# Mutating a nanobody against ribosomal protein uL18

The starting design is a 118-residue nanobody modelled against large ribosomal subunit protein uL18 from Leptospira interrogans serovar Lai. It sits mainly on target loops, using both its CDRs and its framework.

Target: MIDRLKKSISKTKRAERSRFKLKKLGSRPRLVFIKSNQYLSCQIIDDIQGVTLAYATTSEKTFTGEGKSKKDKGAAKVLGKLIAERGSQKGVKQVMLDRSGMIFHGRIAAFAEGAREAGLEF

Starting nanobody: QVQLVEYGGGSVQAGGYLRLSCVASGSTSSISAMGWYRQAPGKERELVASINSKGKTNYADSVKGRFTISRDNAKNTVYLQMNSLKPEDTAVYYCAARLIDRPSEAYWGQGTQVTVSS

This is the structural model for those sequences.
């Protein structure tokens, strides 16, 4: 009797941990970083709903980067902070970074640093 | 809290069909979208199909034309009709629900096994 109860509780705790892991890795919105000829852009996309939750680009009139370029590492870091702030306004705390095959260095790394400094988890 | 229970998994020959269902219970008015994910052995979990509260559907390219997602709001149930099944469709299929006020989180079912033999 007690032995079966302990096994039942243990099975329940394993299931909770498994669901927690799936929650953290599975259906998070995607954070997408896009480089173009003249500027950088990014989105937070909810694939289950099929909508964009937040969008930002260095070509916005209100964008104020630290450098003169709209596509350098400094602009990328500021863009990361901006998308994290806009995501937060929509309740987005956690995402999955979709690198689209990019090597993780340079501008995408600066972008990720800025987003994390502004509180976005990934 | 939302609980999801999957039904309809099983074994079938290639070319066959299965219909999965996912019944949601609890605070179901907070669900903004539901969908199906699958995970094959040795592969990452992938979105198969989803349907949002406005009826917009989304499908993985690998299942377009073969799988159809639908819902019955009166029963809080989402269905996945799986036609022309291939061995590559063999996976554990998980129902997932997105909540309106928690866009970074999802609720998951326990999964149901689908096995397609050649």
């Amino acid at each position: 009797m007690i032995d079966r109860l302990k096994k039942s509780i243990s099975k329940t705790k394993r299931a909770e941990r498994s669901r927690f892991k799936l929650k953290k890795l599975g259906s998070r919105p995607r954070l997408v970083f896009i480089k173009s000829n003249q500027y950088l852009s990014c989105q937070i996309i909810d694939d289950i709903q099929g909508v964009t939750l937040a969008y930002a680009t260095t070509s916005e009139k209100t964008f104020t980067g630290e450098g003169k370029s709209k596509k350098d590492k400094g602009a990328a870091k500021v863009l990361g902070k901006l998308i994290a702030e806009r995501g937060s306004q929509k309740g987005v705390k956690q995402v999955m970074l979709d690198r689209s095959g990019m090597i993780f260095h340079g501008r995408i790394a600066a972008f990720a640093e800025g987003a994390r400094e502004a509180g976005l988890e990934f | 809290q939302v609980q999801l229970v999957e039904y309809g998994g099983g074994s079938v020959q290639a070319g066959g069909y299965l219909r999965l269902s996912c019944v949601a219970s609890g605070s179901t008015s907070s669900i903004s979208a539901m969908g199906w994910y699958r995970q094959a052995p040795g592969k990452e979990r992938e979105l198969v199909a989803s349907i949002n509260s406005k009826g917009k559907t989304n499908y993985a390219d690998s299942v377009k034309g073969r799988f159809t997602i639908s819902r019955d709001n009166a029963k809080n149930t989402v269905y996945l009709q799986m036609n022309s099944l291939k061995p590559e469709d063999t996976a554990v299929y998980y129902c997932a629900a997105r909540l309106i006020d928690r866009p970074s989180e999802a609720y998951w079912g326990q999964g149901t096994q689908v096995t397609v033999s050649s």

Numbering is sequential along each chain, not by an antibody scheme. The nanobody's S32, A33, Y37, L47, S50, N52, K56 and R98 surround the target's D46–G50 turn. P103 and S104 in CDR3 meet target G91–Q94, while framework R45 and W108 reach target L22 and G26–S27, respectively.

All structures and outcomes here are computed predictions, not laboratory measurements.

## N52Q+S104N

Binder N52 hydrogen-bonds to the backbone of target Q49, and S104 to that of target K93 and Q94. Predicted affinity falls sharply, and no reliable pose emerges. Longer side chains may misplace these bonds, though either mutation could be responsible.

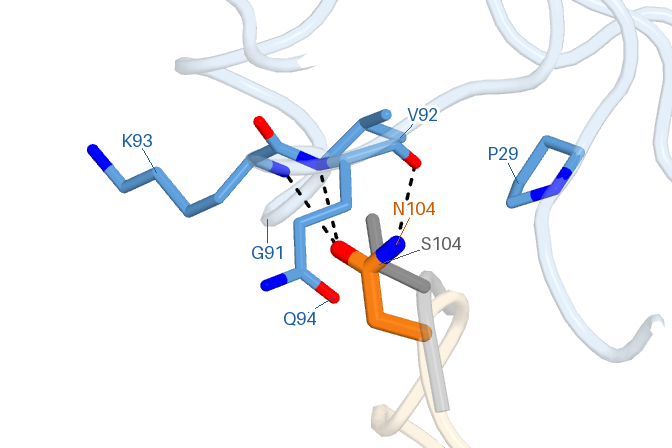
S104N near target G91–Q94, with the old side chain gray, the new one orange and target residues blue. Throughout, dashed lines are the polar contacts of just the one model drawn; the text counts only contacts that most of the models share.

## A33G

A33 in CDR1 rests against target I48 and Q49. The variant is predicted to bind better and becomes the parent sequence. Glycine only grazes those residues, so contacts don't explain the gain; losing the methyl may let neighbouring residues settle.

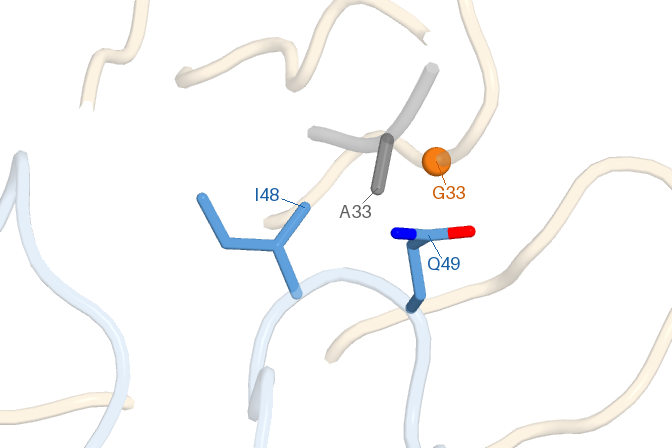
A33G beside target I48 and Q49.

## R98V

R98 in CDR3 forms a salt bridge with target D46, bonds to the S27 backbone and lies along I48 and Q49. Valine is predicted to destabilize the complex severely, leaving no credible pose. It probably lacks the reach and charge to link these target segments.

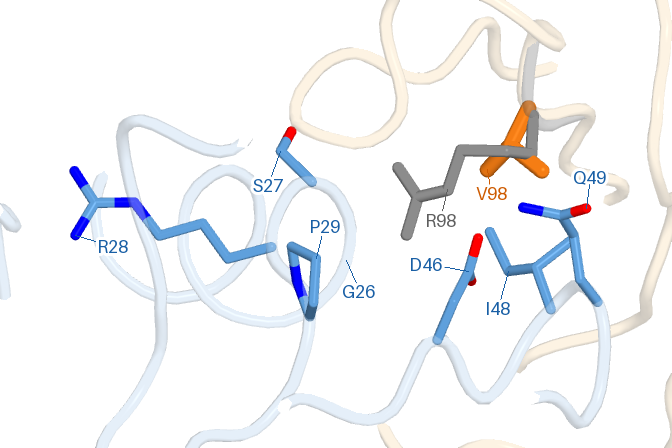
R98V overlaid on the parent pose, near target S27, D46, I48 and Q49.

## S104L+A106K

Binder S104 bonds to the target's K93–Q94 backbone, while A106 lightly brushes target S27 and I48. Predicted affinity is far lower, and the nanobody's placement is uncertain. Losing the hydroxyl, crowding in a lysine, or both could account for it.

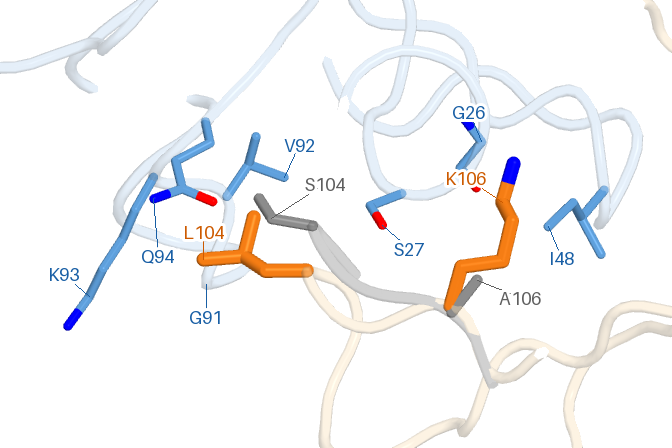
S104L+A106K on the parent pose, with target S27, I48, K93 and Q94.

## G33K+S50L

Binder G33 skims target I48 and Q49; S50 contacts I48 and bonds to the D47–I48 backbone. This pair is predicted to bind much worse, with no dependable pose. The larger side chains may leave too little room for the target's turn.

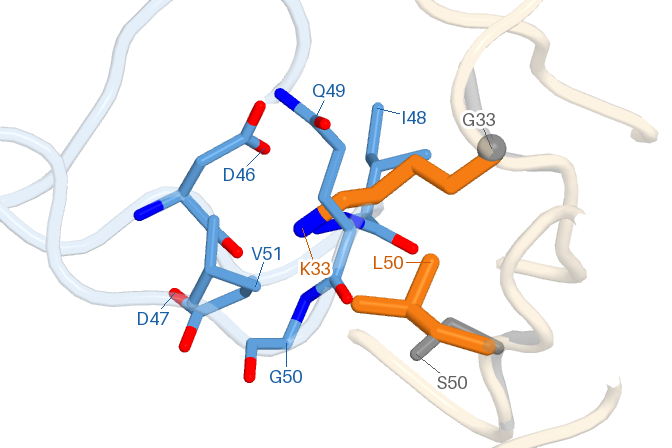
G33K+S50L on the parent pose, around target D46–V51.

## S104G+A106L

Glycine removes the binder hydroxyl that bonds to target K93 and Q94, and leucine replaces the alanine near target S27 and I48. Predicted affinity falls steeply. No convincing pose remains, perhaps through lost bonds, a floppier CDR3 or leucine's bulk.

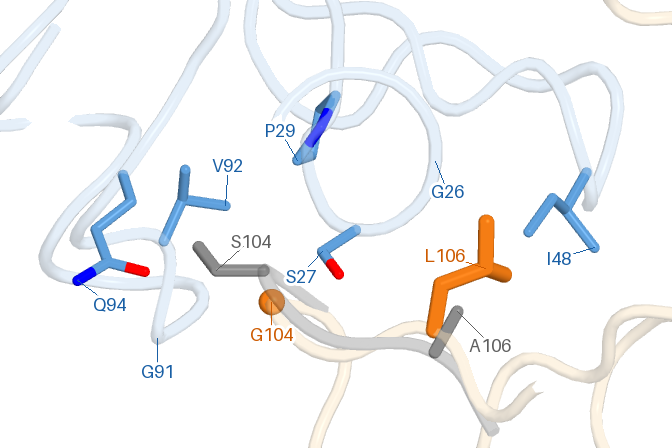
S104G+A106L on the parent pose, near target S27, I48 and Q94.

## S50T+E105T

S50 in CDR2 bonds to the target's D47–I48 backbone, and E105 in CDR3 hardly reaches target S27. Predicted affinity rises, and both mutations join the parent sequence.

T50 still contacts I48 but loses the hydrogen bonds, and T105 stays peripheral. Binder A106 now rests against target S27, and W108 gains a hydrogen bond to it. A closer fit there may explain the gain, which cannot be assigned to either mutation.

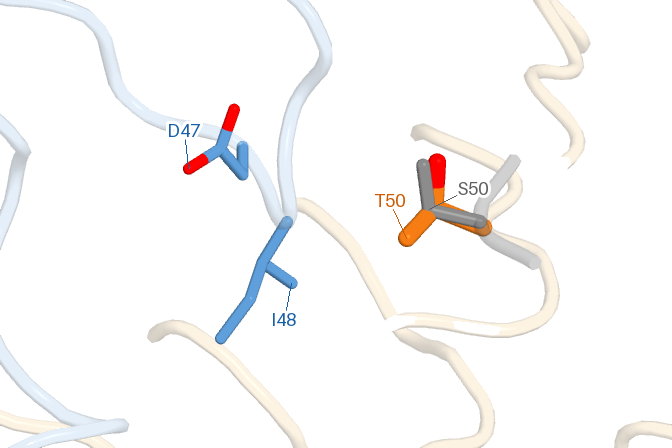
S50T beside target D47 and I48.

## K56H+S104Y

Both binder residues bond to target backbone, K56 at G50 and S104 at K93 and Q94. The mutations are predicted to destabilize the complex greatly, and the pose is unresolved. Neither ring seems likely to reproduce the original bonding geometry.

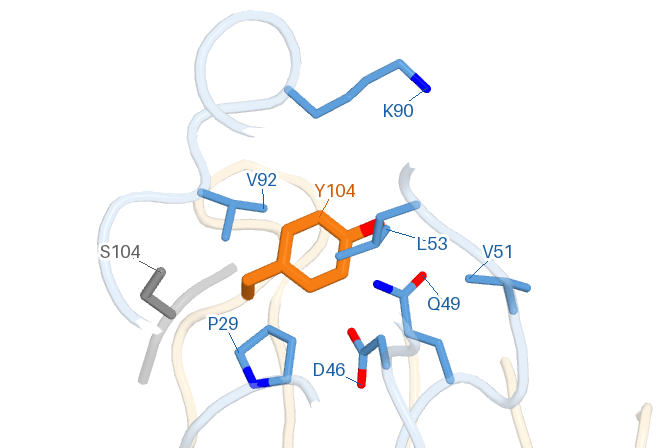
S104Y on the parent pose, among target P29, D46, L53 and V92.

## S32A+S104Y

S32 in CDR1 leans on target Q49, and S104 again gives up its side chain at the target's K93–Q94 backbone. Predicted affinity is much lower. A32 keeps the Q49 contact, whereas Y104 loses the hydrogen bonds and only skims target S27–P29, G91 and Q94. That makes tyrosine the likelier cause.

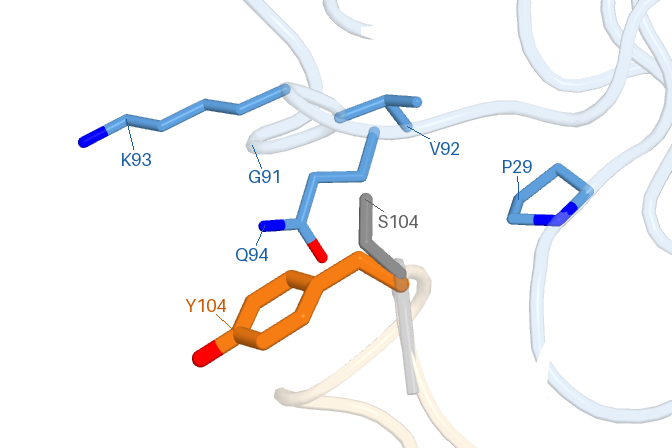
S104Y near target P29 and G91–Q94.

## S32G

This mutation strips the binder's S32 of the side chain lying against target Q49. Predicted affinity is essentially unchanged, so the parent sequence stays. G32 scarcely meets Q49, suggesting that the contact contributes little.

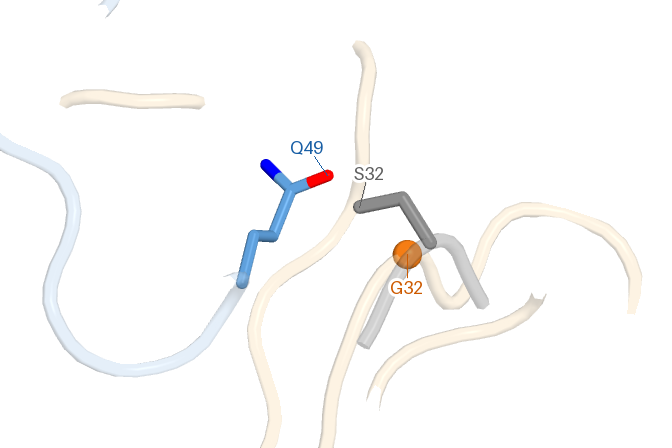
S32G beside target Q49.

## S32G+P103L

The same mutation near target Q49 now accompanies replacement of binder P103, which contacts target G91 and V92. Together they are predicted to stabilize the complex, and both are carried forward.

G32 again grazes Q49, while L103 nestles against target L53 and V92. Since S32G alone is neutral, leucine probably supplies the gain by covering this hydrophobic patch.

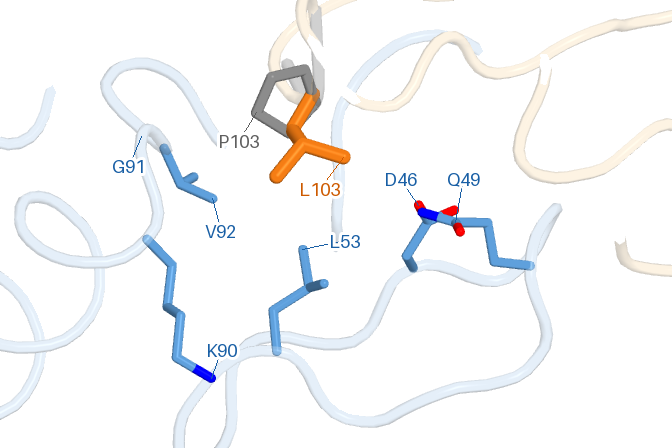
P103L near target L53, G91 and V92.

## S104R

Here the binder serine bonded to target K93 and Q94 changes alone. Predicted affinity falls a long way, with no trustworthy pose. Together with the earlier variants, this suggests that the site needs a small side chain with a precisely placed hydroxyl.

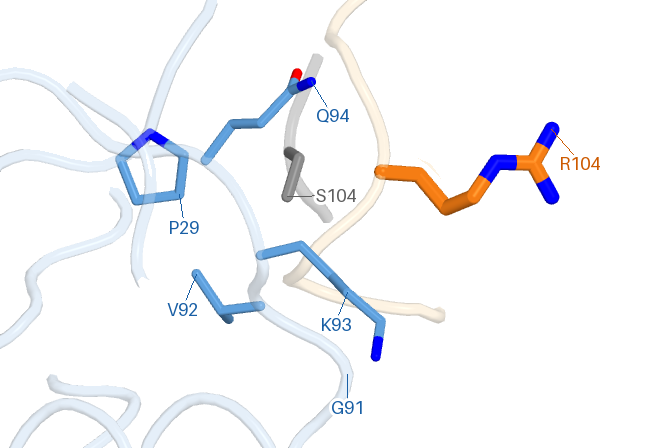
S104R on the parent pose, by target P29 and G91–Q94.

## A106K

Binder A106 sits against target S27 in the current parent sequence. With lysine, the nanobody is predicted to bind far worse and cannot be placed reliably. A long, charged side chain probably doesn't fit where the methyl does.

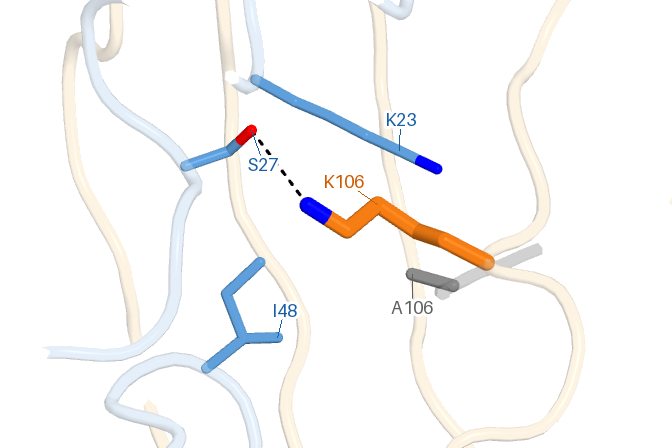
A106K near target K23, S27 and I48.

## S104W+A106L

These mutations replace the binder serine bonded to target K93 and Q94 and the alanine against target S27. Predicted affinity is far lower.

The pose shifts: W104 contacts target P29, D46, L53 and V92 and makes a backbone-to-backbone bond with K90, while L106 meets target S27 and I48. Binder G33 and S53 gain bonds to target Q49, and L103 reaches target K90. However, binder L47 leaves target D47, and K56 and R98 lose their bonds to target G50 and S27. The new contacts apparently cannot make up for the original arrangement.

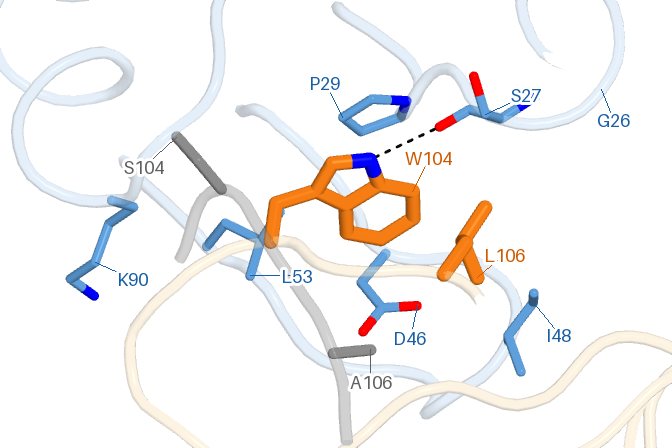
S104W+A106L among target S27, P29, D46, I48, L53 and K90.

## G33T+L103V

Binder G33 lies at the edge of target I48 and Q49, and L103 covers target L53 and V92. The variant is predicted to bind much worse, without a clear pose. Threonine may crowd the turn, or valine may fall short of L53.

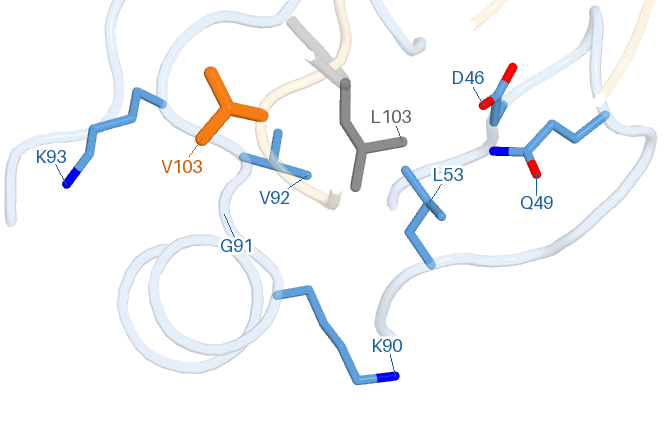
L103V on the parent pose, near target L53 and V92.

## M34F+L103I

Binder M34 makes only glancing contact with target I48, while L103 lies on target L53 and V92. Predicted affinity falls heavily, and the pose is doubtful. Isoleucine's branching may fit poorly, but phenylalanine could equally disturb the nanobody's core, where this methionine usually points.

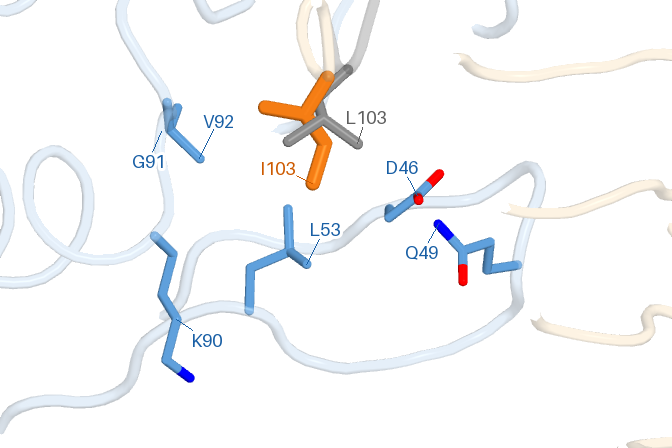
L103I beside target L53 and K90–V92.

## N52D+L103W

Binder N52 bonds to the target's Q49 backbone, and L103 contacts target L53 and V92. The pair is predicted to destabilize the complex strongly, with no settled pose. Aspartate lacks asparagine's hydrogen-bond donor, and tryptophan may be too large; either could matter.

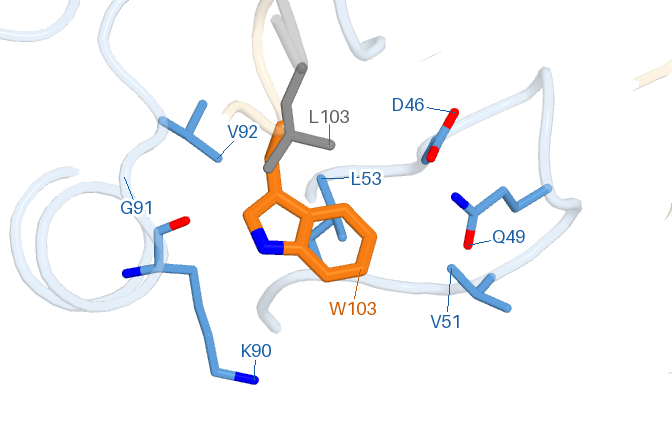
L103W near target V51, L53 and V92.

## M34V+L103R

Valine shortens binder M34, marginally in contact with target I48, and arginine replaces the leucine on target L53 and V92. Predicted affinity is much lower, and no reliable placement emerges. Charge on a hydrophobic patch and poorer core packing are both plausible causes.

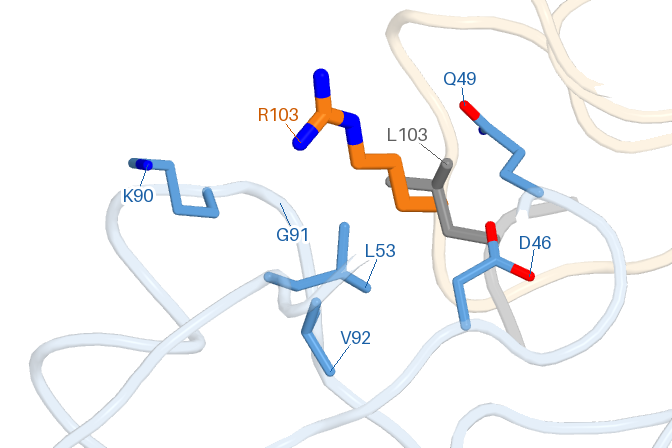
L103R near target D46, L53 and V92.

## K56T+R98S

Binder K56 bonds to the target's G50 backbone, and R98 links target S27 and D46. This variant is predicted to bind far worse and lacks a credible pose. Given R98V, losing arginine may be enough, leaving the effect of K56T unknown.

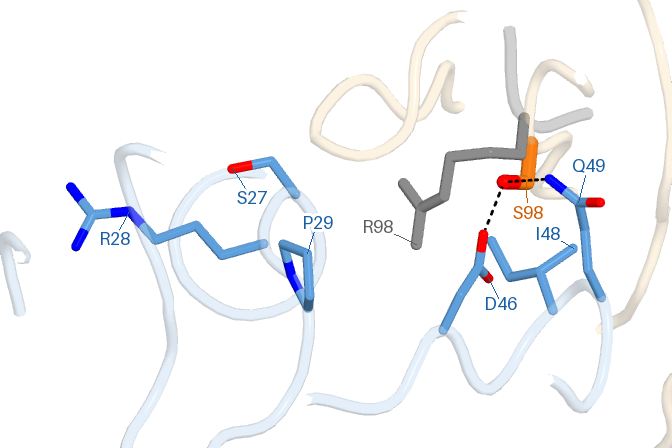
R98S near target S27, D46, I48 and Q49.

## What this target wants from a binder

The best design carries S32G+A33G+S50T+P103L+E105T. Its predicted affinity is far higher than the starting design's, though confidence in the modelled interface is moderate.

Final nanobody: QVQLVEYGGGSVQAGGYLRLSCVASGSTSSIGGMGWYRQAPGKERELVATINSKGKTNYADSVKGRFTISRDNAKNTVYLQMNSLKPEDTAVYYCAARLIDRLSTAYWGQGTQVTVSS

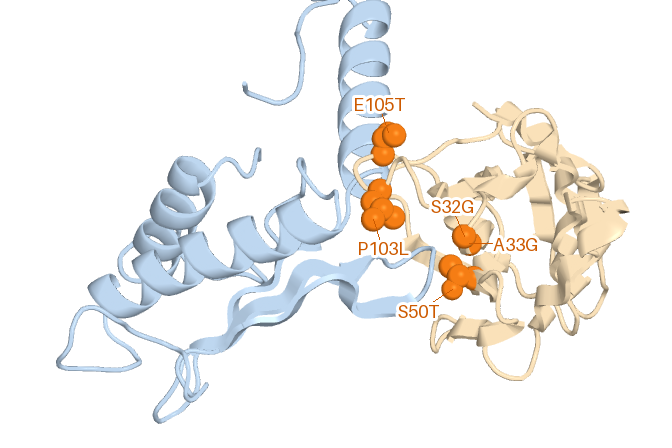
The final complex, with the target pale blue, the binder pale orange and mutated side chains as orange spheres.

The predictions favor a long, positive arginine at binder position 98, pairing with target D46 and reaching the S27 backbone, and a small serine at 104, bonding to the target's K93–Q94 backbone. Every variant that changes either is predicted to bind much worse. Leucine at 103 suits target L53 and V92, although its replacements appear only alongside other mutations.

Around target I48 and Q49, the predictions favor compact binder residues: glycine at 33 and, less certainly, threonine at 50, while 32 tolerates serine or glycine. Binder Y37 and L47 supply packing at this turn, and N52 and K56 bond to its backbone, though none is tested alone. At target S27, the modelled fit uses a small A106 alongside the hydrogen-bonding W108.

The changes to avoid are those that give up the polar contacts of 98 and 104, put lysine at 106 or, more tentatively, add bulk at 33. Extra hydrophobic contact appears to help only when the polar anchors stay in place.